# Designing a minibinder for a bacterial PIN family toxin

The target is the PIN family toxin component of a bacterial toxin-antitoxin system: MRVVLDTNILISALIGRATPPRQIYEAWRRGRVELLCCEAQLDEVREVTRRVAVRLRIRPAEAGRMVNDLRALTRWMHTLPAVQRSPDPKDDYLLALAEAGAAQAIVTGDKSGLLDLRQHAGAAILTARAFVVRHLA

The starting design is a 94-residue minibinder: SIPEDLEEAYRRVAEFLTPEGQRKLRRVFDRFYVEFLEEARRLGRPPTEEDVGDLTQRLLKSIYLALPDAFTEDEFEEVKRILLRAVRRMARRA

A model of the two together, with the target as the first chain:
């Protein structure tokens, strides 16, 4: 199963221990799901993990390990289609990534922007809890 | 033996590694060259930029699995750039 995770889901997976984001991250590490990734997503992950509020929760070594894991172990999409559909244009790359990789799901936080789209190019747009209940339970 | 573009990449990546790490890296590079030649023959056409990216990603993954703790975040980012350049050059000559 091919999945796109937004950046806040990835960060939440490192912070929490028994949370839906963590369960999805561990399912990926065990080979139960396939994560799609691209350079734009790594750029956002690197930027977010350098913020003071995030560094108080995630040590630089842990963030660097995650970046290396994502860079080496995901299904890497080298070219993305043009997509302009998200209320926040900074999130358009998530839709493009899902489209390029034929994802079955996009997992995002509780923000209504992406969730209100419900789906894109056959990918369901879900909260982490909904994804876990539907696909990992 | 591997071609000069790939050998140059080996030398640059090896600079981050211990002698034991370098021996593992050599085996990964030797195996990759065989896989590159097989993929180029299977394609039956010149490799595209997407093919270059995919081959680079295979090599990057093989290095990471063999040497998972060898690189800092910044070093591993540089490793990907080094590999991409080498694979692209090899593909242009194929």
């Amino acid at each position: 199963m091919r999945v796109v995770l937004d950046t806040n889901i990835l960060i939440s997976a490192l912070i929490g221990r028994a949370t839906p984001p963590r369960q999805i991250y561990e399912a990926w590490r065990r080979g139960r799901v396939e994560l799609l990734c691209c350079e734009a997503q790594l750029d956002e992950v690197r930027e977010v993990t350098r913020r003071v509020a995030v560094r108080l929760r995630i040590r630089p070594a842990e963030a660097g390990r995650m970046v290396n894991d994502l860079r080496a172990l995901t299904r890497w999409m080298h070219t993305l289609p043009a997509v302009q559909r998200s209320p926040d244009p900074k999130d358009d790359y998530l839709l493009a990534l899902a489209e390029a990789g034929a994802a079955q799901a996009i997992v995002t936080g509780d923000k209504s922007g992406l969730l209100d789209l419900r789906q894109h190019a056959g990918a369901a747009i879900l909260t982490a809890r909904a994804f876990v209940v539907r696909h990992l339970a | 033996s591997i071609p000069e573009d790939l050998e140059e990449a080996y030398r640059r990546v090896a600079e981050f590694l211990t002698p034991e790490g370098q021996r593992k890296l050599r085996r990964v590079f030797d195996r990759f060259y065989v896989e590159f030649l097989e993929e180029a023959r299977r394609l039956g056409r010149p490799p595209t930029e997407e093919d270059v990216g995919d081959l680079t990603q295979r090599l990057l993954k093989s290095i990471y699995l063999a040497l998972p703790d060898a690189f800092t975040e910044d070093e591993f980012e540089e490793v990907k750039r080094i590999l991409l350049r080498a694979v692209r050059r090899m593909a242009r000559r194929a």

All structures and binding effects described here are computed predictions, not measurements.

## The aromatic pair and the Arg46 salt bridge

The first trial is p.Phe76Ala. In binder helix 4, Phe76 rests against the target's Asn68, Arg71 and Ala72. With this substitution, predicted binding goes down sharply. The model finds no reliable placement for the variant, probably because a methyl group cannot fill the space left by the ring.

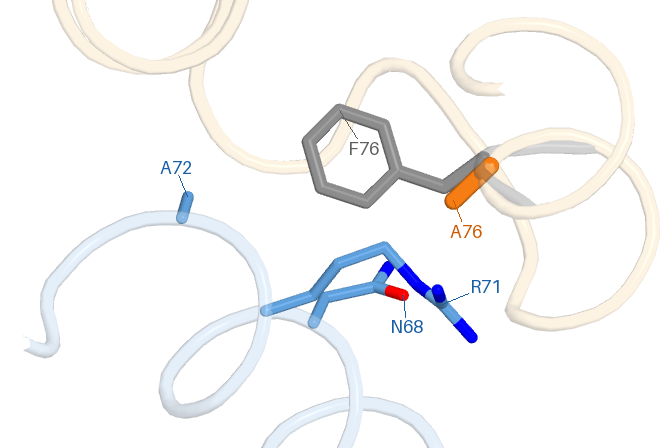
The p.Phe76Ala site, with the old side chain in gray, the new one in orange, and target Asn68, Arg71 and Ala72 in blue. Only one of the repeated predictions is pictured each time, with dashes for its possible hydrogen bonds; only those that persist from model to model count as bonds in the text.

In binder helix 3, p.Tyr64Leu replaces a tyrosine that lies across target Asn68, Asp69, Ala72 and Leu73 and hydrogen bonds to Asp69. Predicted affinity for the variant drops steeply, and its position is uncertain. Leucine is hydrophobic, but this surface may need a flat ring, a hydroxyl or both.

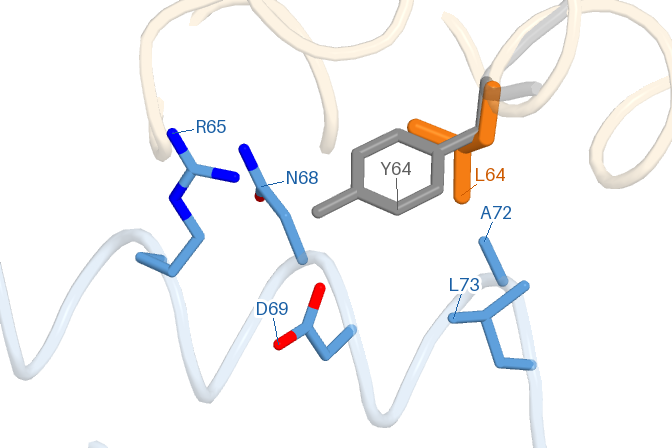
The p.Tyr64Leu site beside target Asn68, Asp69, Ala72 and Leu73.

Next is p.Glu73Val in helix 4. The binder's glutamate forms a salt bridge with target Arg46 and touches Gly64 and Val67. When valine enters the incumbent, the best design so far, modelled binding declines greatly. No clear docking emerges, plausibly because a short, uncharged side chain cannot pair with arginine.

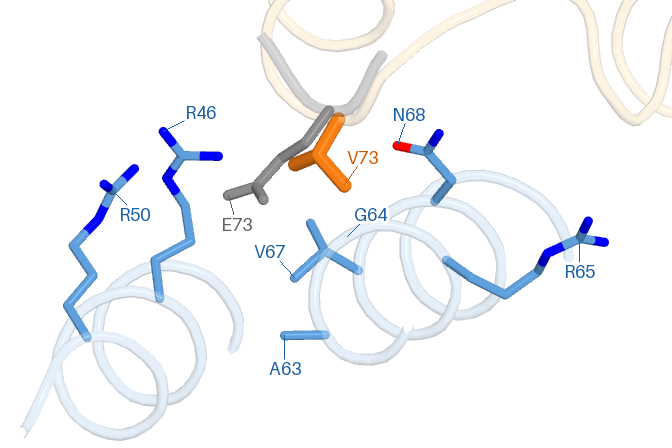
The p.Glu73Val site with target Arg46, Gly64 and Val67.

The substitution p.Glu73Asp shortens that same partner of target Arg46 by one carbon while keeping its charge. All told, the variant is predicted to bind far more weakly. Its contacts are uncertain, but the result suggests that charge is not enough without glutamate's reach.

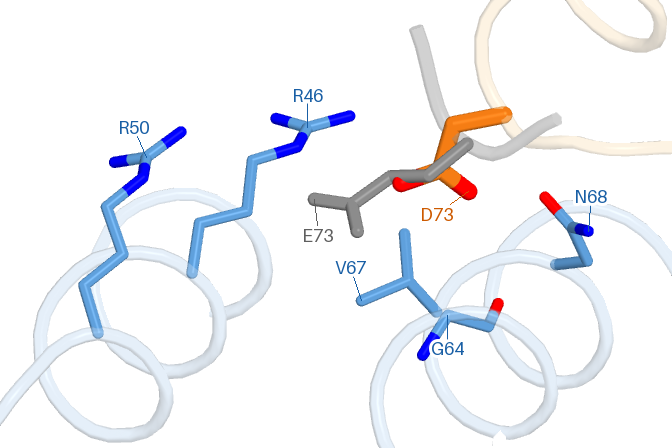
The p.Glu73Asp site near target Arg46, Gly64 and Val67.

With p.Tyr64Ser, the binder keeps a hydroxyl but gives up the ring covering target Ala72 and Leu73. Given this change, the model expects greatly diminished binding and offers no dependable complex. Serine is probably too short to cover the surface or reach target Asp69.

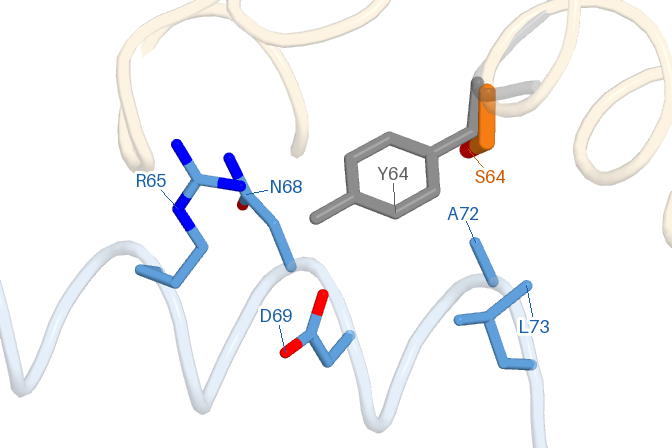
The p.Tyr64Ser site facing target Asp69, Ala72 and Leu73.

The trial p.Tyr64Ile puts a branched hydrocarbon in place of the same tyrosine, the partner of target Asp69. For this variant, the model expects binding to fall a long way. The bound arrangement is again unresolved; as with leucine, hydrophobicity alone seems insufficient.

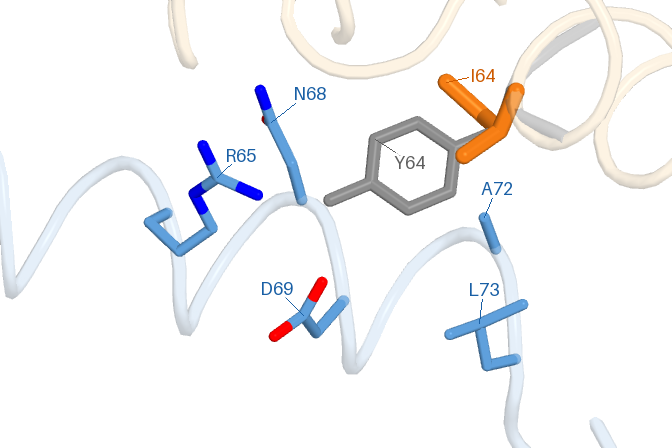
The p.Tyr64Ile site with target Asn68, Asp69, Ala72 and Leu73.

In p.Glu73Gln, the binder's acid facing target Arg46 becomes a neutral amide of similar length. Here, predicted binding goes down sharply, with no trustworthy placement. Together with valine and aspartate, this suggests that the position needs both length and negative charge.

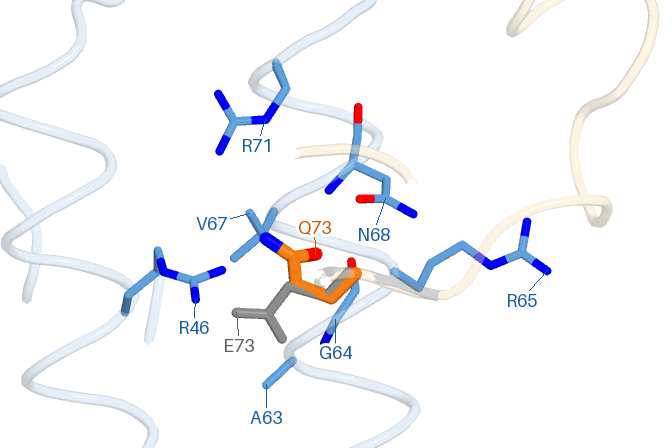
The p.Glu73Gln site beside target Arg46, Gly64 and Val67.

## Backbone contacts and the connecting loop

The substitution p.Asp54Leu changes a residue in binder helix 3 whose backbone hydrogen bonds to target His78. Predicted affinity goes down, though less drastically than in the earlier trials, and the docking is uncertain. Leucine has the same backbone groups, so the contacts do not explain the loss.

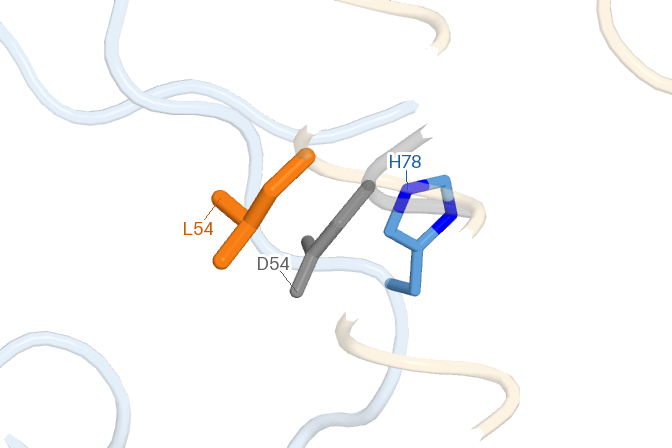
The p.Asp54Leu site next to target His78.

In the binder loop between helices 3 and 4, p.Thr72Tyr enlarges a residue that only grazes target Asn68. When it is introduced into the incumbent, computed binding declines severely. The model settles on no clear complex; perhaps the bulky ring crowds the interface or reshapes the loop.

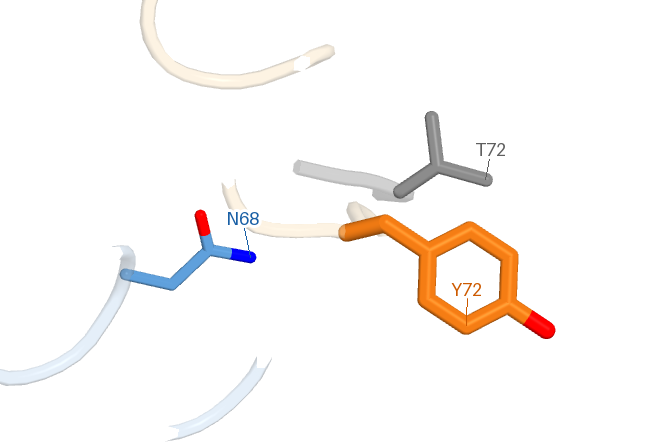
The p.Thr72Tyr site next to target Asn68.

Next door, p.Phe71Leu alters a binder residue that hydrogen bonds to target Asn68 through its backbone. All told, the variant is expected to bind much more weakly, and it cannot be placed reliably. The backbone contact offers no explanation, although the ring might help hold the loop in shape.

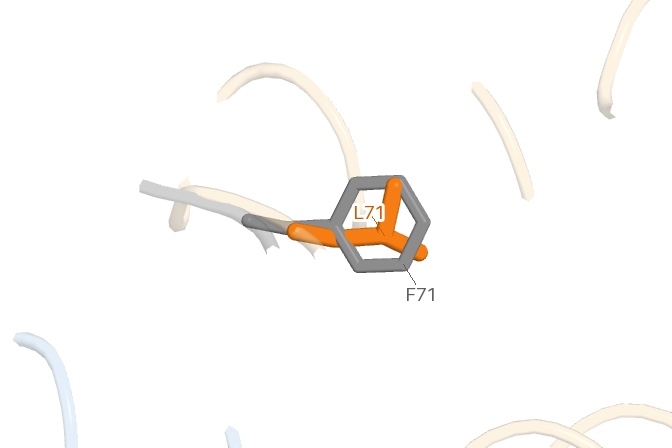
The p.Phe71Leu site, with no target residue close enough to draw.

## Helix 4 around target Arg71

The incumbent is still the starting design when p.Glu77Gln is tried. Binder Glu77 leans on target Arg71 and forms a salt bridge with Arg46, but also sits near the negatively charged Glu39. Given this substitution, the model expects improved binding, and the variant becomes the incumbent. Gln77 stays against target Arg71 and gives up the salt bridge. Relief from repulsion by Glu39 probably outweighs that loss.

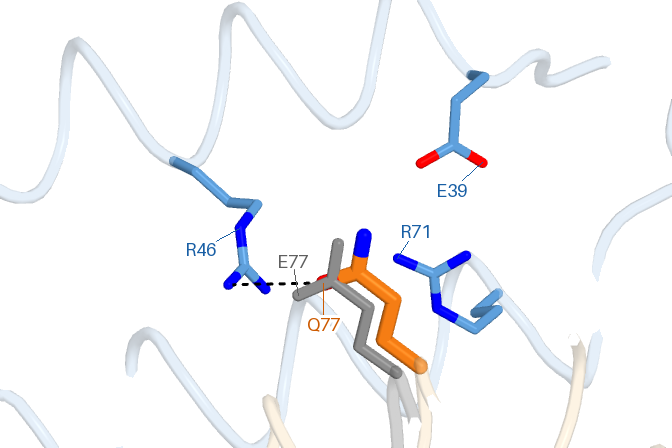
The p.Glu77Gln site among target Glu39, Arg46 and Arg71.

One helical turn along, p.Lys80His replaces a binder lysine that lies against target Arg71, bringing positive charges together. For this substitution, the model expects binding to rise substantially, and His80 joins Gln77 in the incumbent.

His80 hydrogen bonds to target Arg71 and nestles against both it and Trp76. Elsewhere, binder Gln77 gains a hydrogen bond to target Glu39, while binder Gly53 and Asp54 lose theirs to target His78. Histidine is mostly neutral, so the likely benefit is that a repulsive neighbor of the arginine becomes a bonding partner.

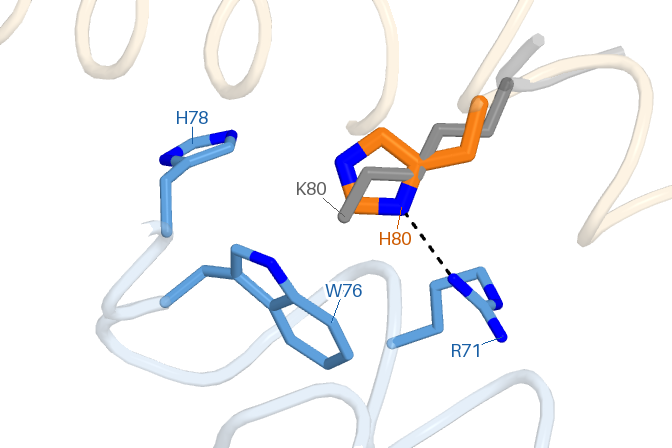
The p.Lys80His site with target Arg71, Trp76 and His78.

The trial p.Phe76Val puts a small branched side chain where the binder's ring spans target Asn68, Arg71 and Ala72. This time, predicted binding goes down steeply. Val76 reaches only Asn68, and the binder loses both the Phe71 backbone bond to that residue and a salt bridge from its Asp74 to target Arg46.

Binder Gln57 gains hydrogen bonds to the target backbone at Ala72 and Thr74, and binder Leu65 meets target Leu73, but these do not compensate. Like alanine, valine appears too small, and the interface seems to shift around it.

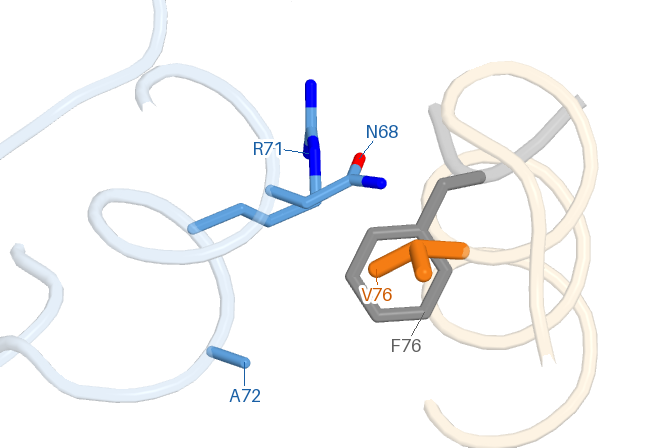
The p.Phe76Val site facing target Asn68, Arg71 and Ala72.

## Across the face of helices 3 and 4

The trial p.Tyr64Phe/p.Leu65Met changes neighbors in binder helix 3. In the incumbent, Tyr64 hydrogen bonds to the side chain and backbone of target Asp69, while Leu65 has no lasting contact with the target. Predicted affinity for the variant falls far below the incumbent's.

Phe64 covers the same target residues without the hydrogen bonds, Met65 makes no consistent contact, and binder Glu73 loses its salt bridge to target Arg46. The missing hydroxyl is a plausible cause, but the methionine's effect cannot be separated from it.

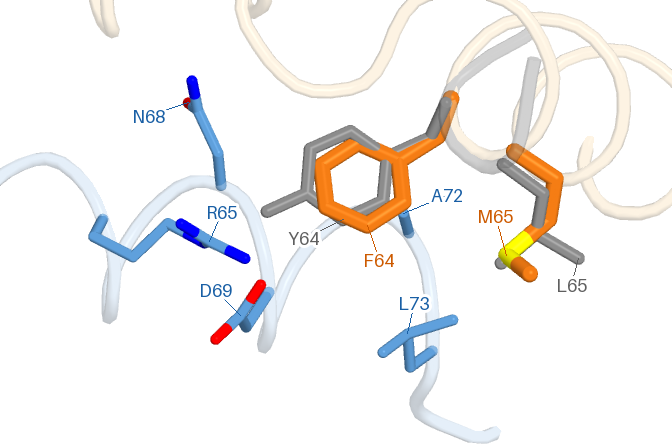
The p.Tyr64Phe/p.Leu65Met sites with target Asn68, Asp69, Ala72 and Leu73.

Next comes p.Lys61Arg/p.His80Gln. Binder Lys61, in helix 3, touches target Leu73, while His80 bonds to target Arg71 and touches Trp76. When the pair is introduced into the incumbent, modelled binding improves, and both substitutions are carried forward.

Arg61 still rests on Leu73. Gln80 preserves the histidine's interactions and also reaches target His78. A flexible, neutral amide may fit this spot better, although neither substitution can be credited alone.

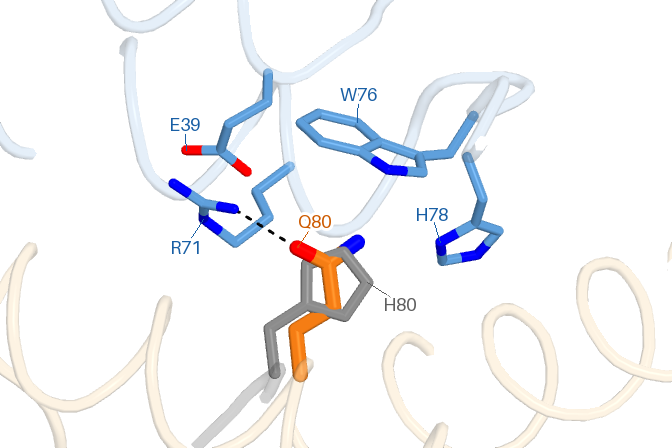
The p.His80Gln site with target Glu39, Arg71, Trp76 and His78.

With p.Tyr64Arg/p.Glu73Asn, the binder exchanges the ring bonded to target Asp69 and the acid that engages target Arg46 and the backbone of Gly64. All told, the variant is predicted to bind far more weakly, with no convincing bound arrangement. Arginine could in principle pair with Asp69 but lacks the aromatic ring, and asparagine lacks glutamate's length and charge. Either change could be responsible.

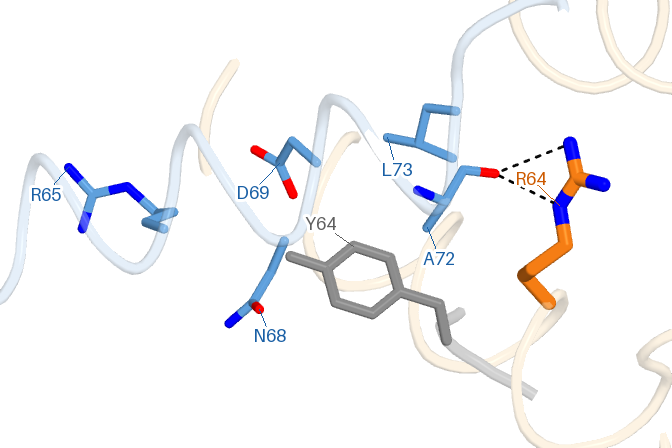
The p.Tyr64Arg site beside target Arg65, Asn68, Asp69, Ala72 and Leu73.

The substitution p.Phe76Glu places an acid where the binder's ring meets target Asn68, Arg71 and Ala72. Given this change, the model expects severely diminished binding and cannot dock the variant with confidence. Any attraction to Arg71 apparently fails to replace the ring's broad nonpolar surface, consistent with the alanine and valine results.

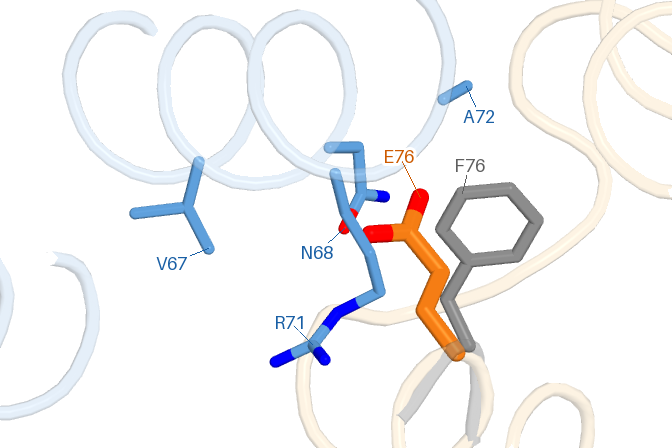
The p.Phe76Glu site near target Val67, Asn68, Arg71 and Ala72.

## The whole interface

The best design overall carries p.Lys61Arg/p.Glu77Gln/p.Lys80Gln. Its interface is modelled with confidence, and its predicted binding is far stronger than the starting design's.

Its sequence is: SIPEDLEEAYRRVAEFLTPEGQRKLRRVFDRFYVEFLEEARRLGRPPTEEDVGDLTQRLLRSIYLALPDAFTEDEFQEVQRILLRAVRRMARRA

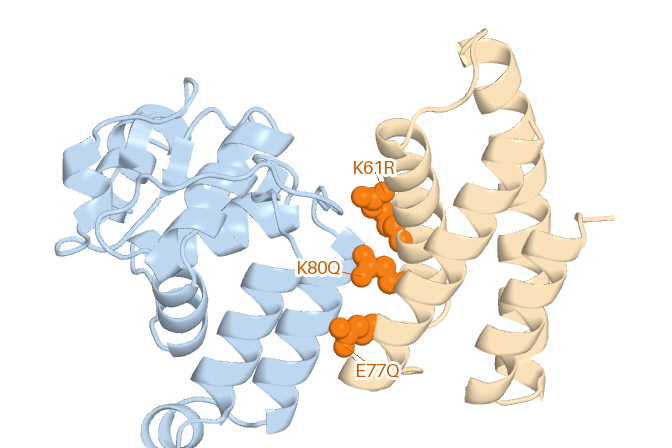
The final complex, with the target in pale blue, the binder in pale orange and the side chains that differ from the start as orange spheres.

The predictions favor a binder that lays aromatic rings on the target helix from Asn68 to Leu73: phenylalanine at binder position 76, and tyrosine at 64 with its hydroxyl reaching target Asp69. They also favor glutamate at binder position 73, long enough to pair with target Arg46. Every variant that replaces one of these residues has much weaker predicted binding, even when the change looks conservative. The binder's Asp54, Phe71 and Thr72 also seem worth keeping, though each is tested only once.

Around target Glu39 and Arg71, the predictions favor neutral side chains that can hydrogen bond: glutamine at binder position 77, and histidine or glutamine at 80, the latter tested only alongside Arg61. They argue against shrinking the aromatic residues, shortening or neutralizing binder Glu73, and placing like charges beside target Glu39 or Arg71.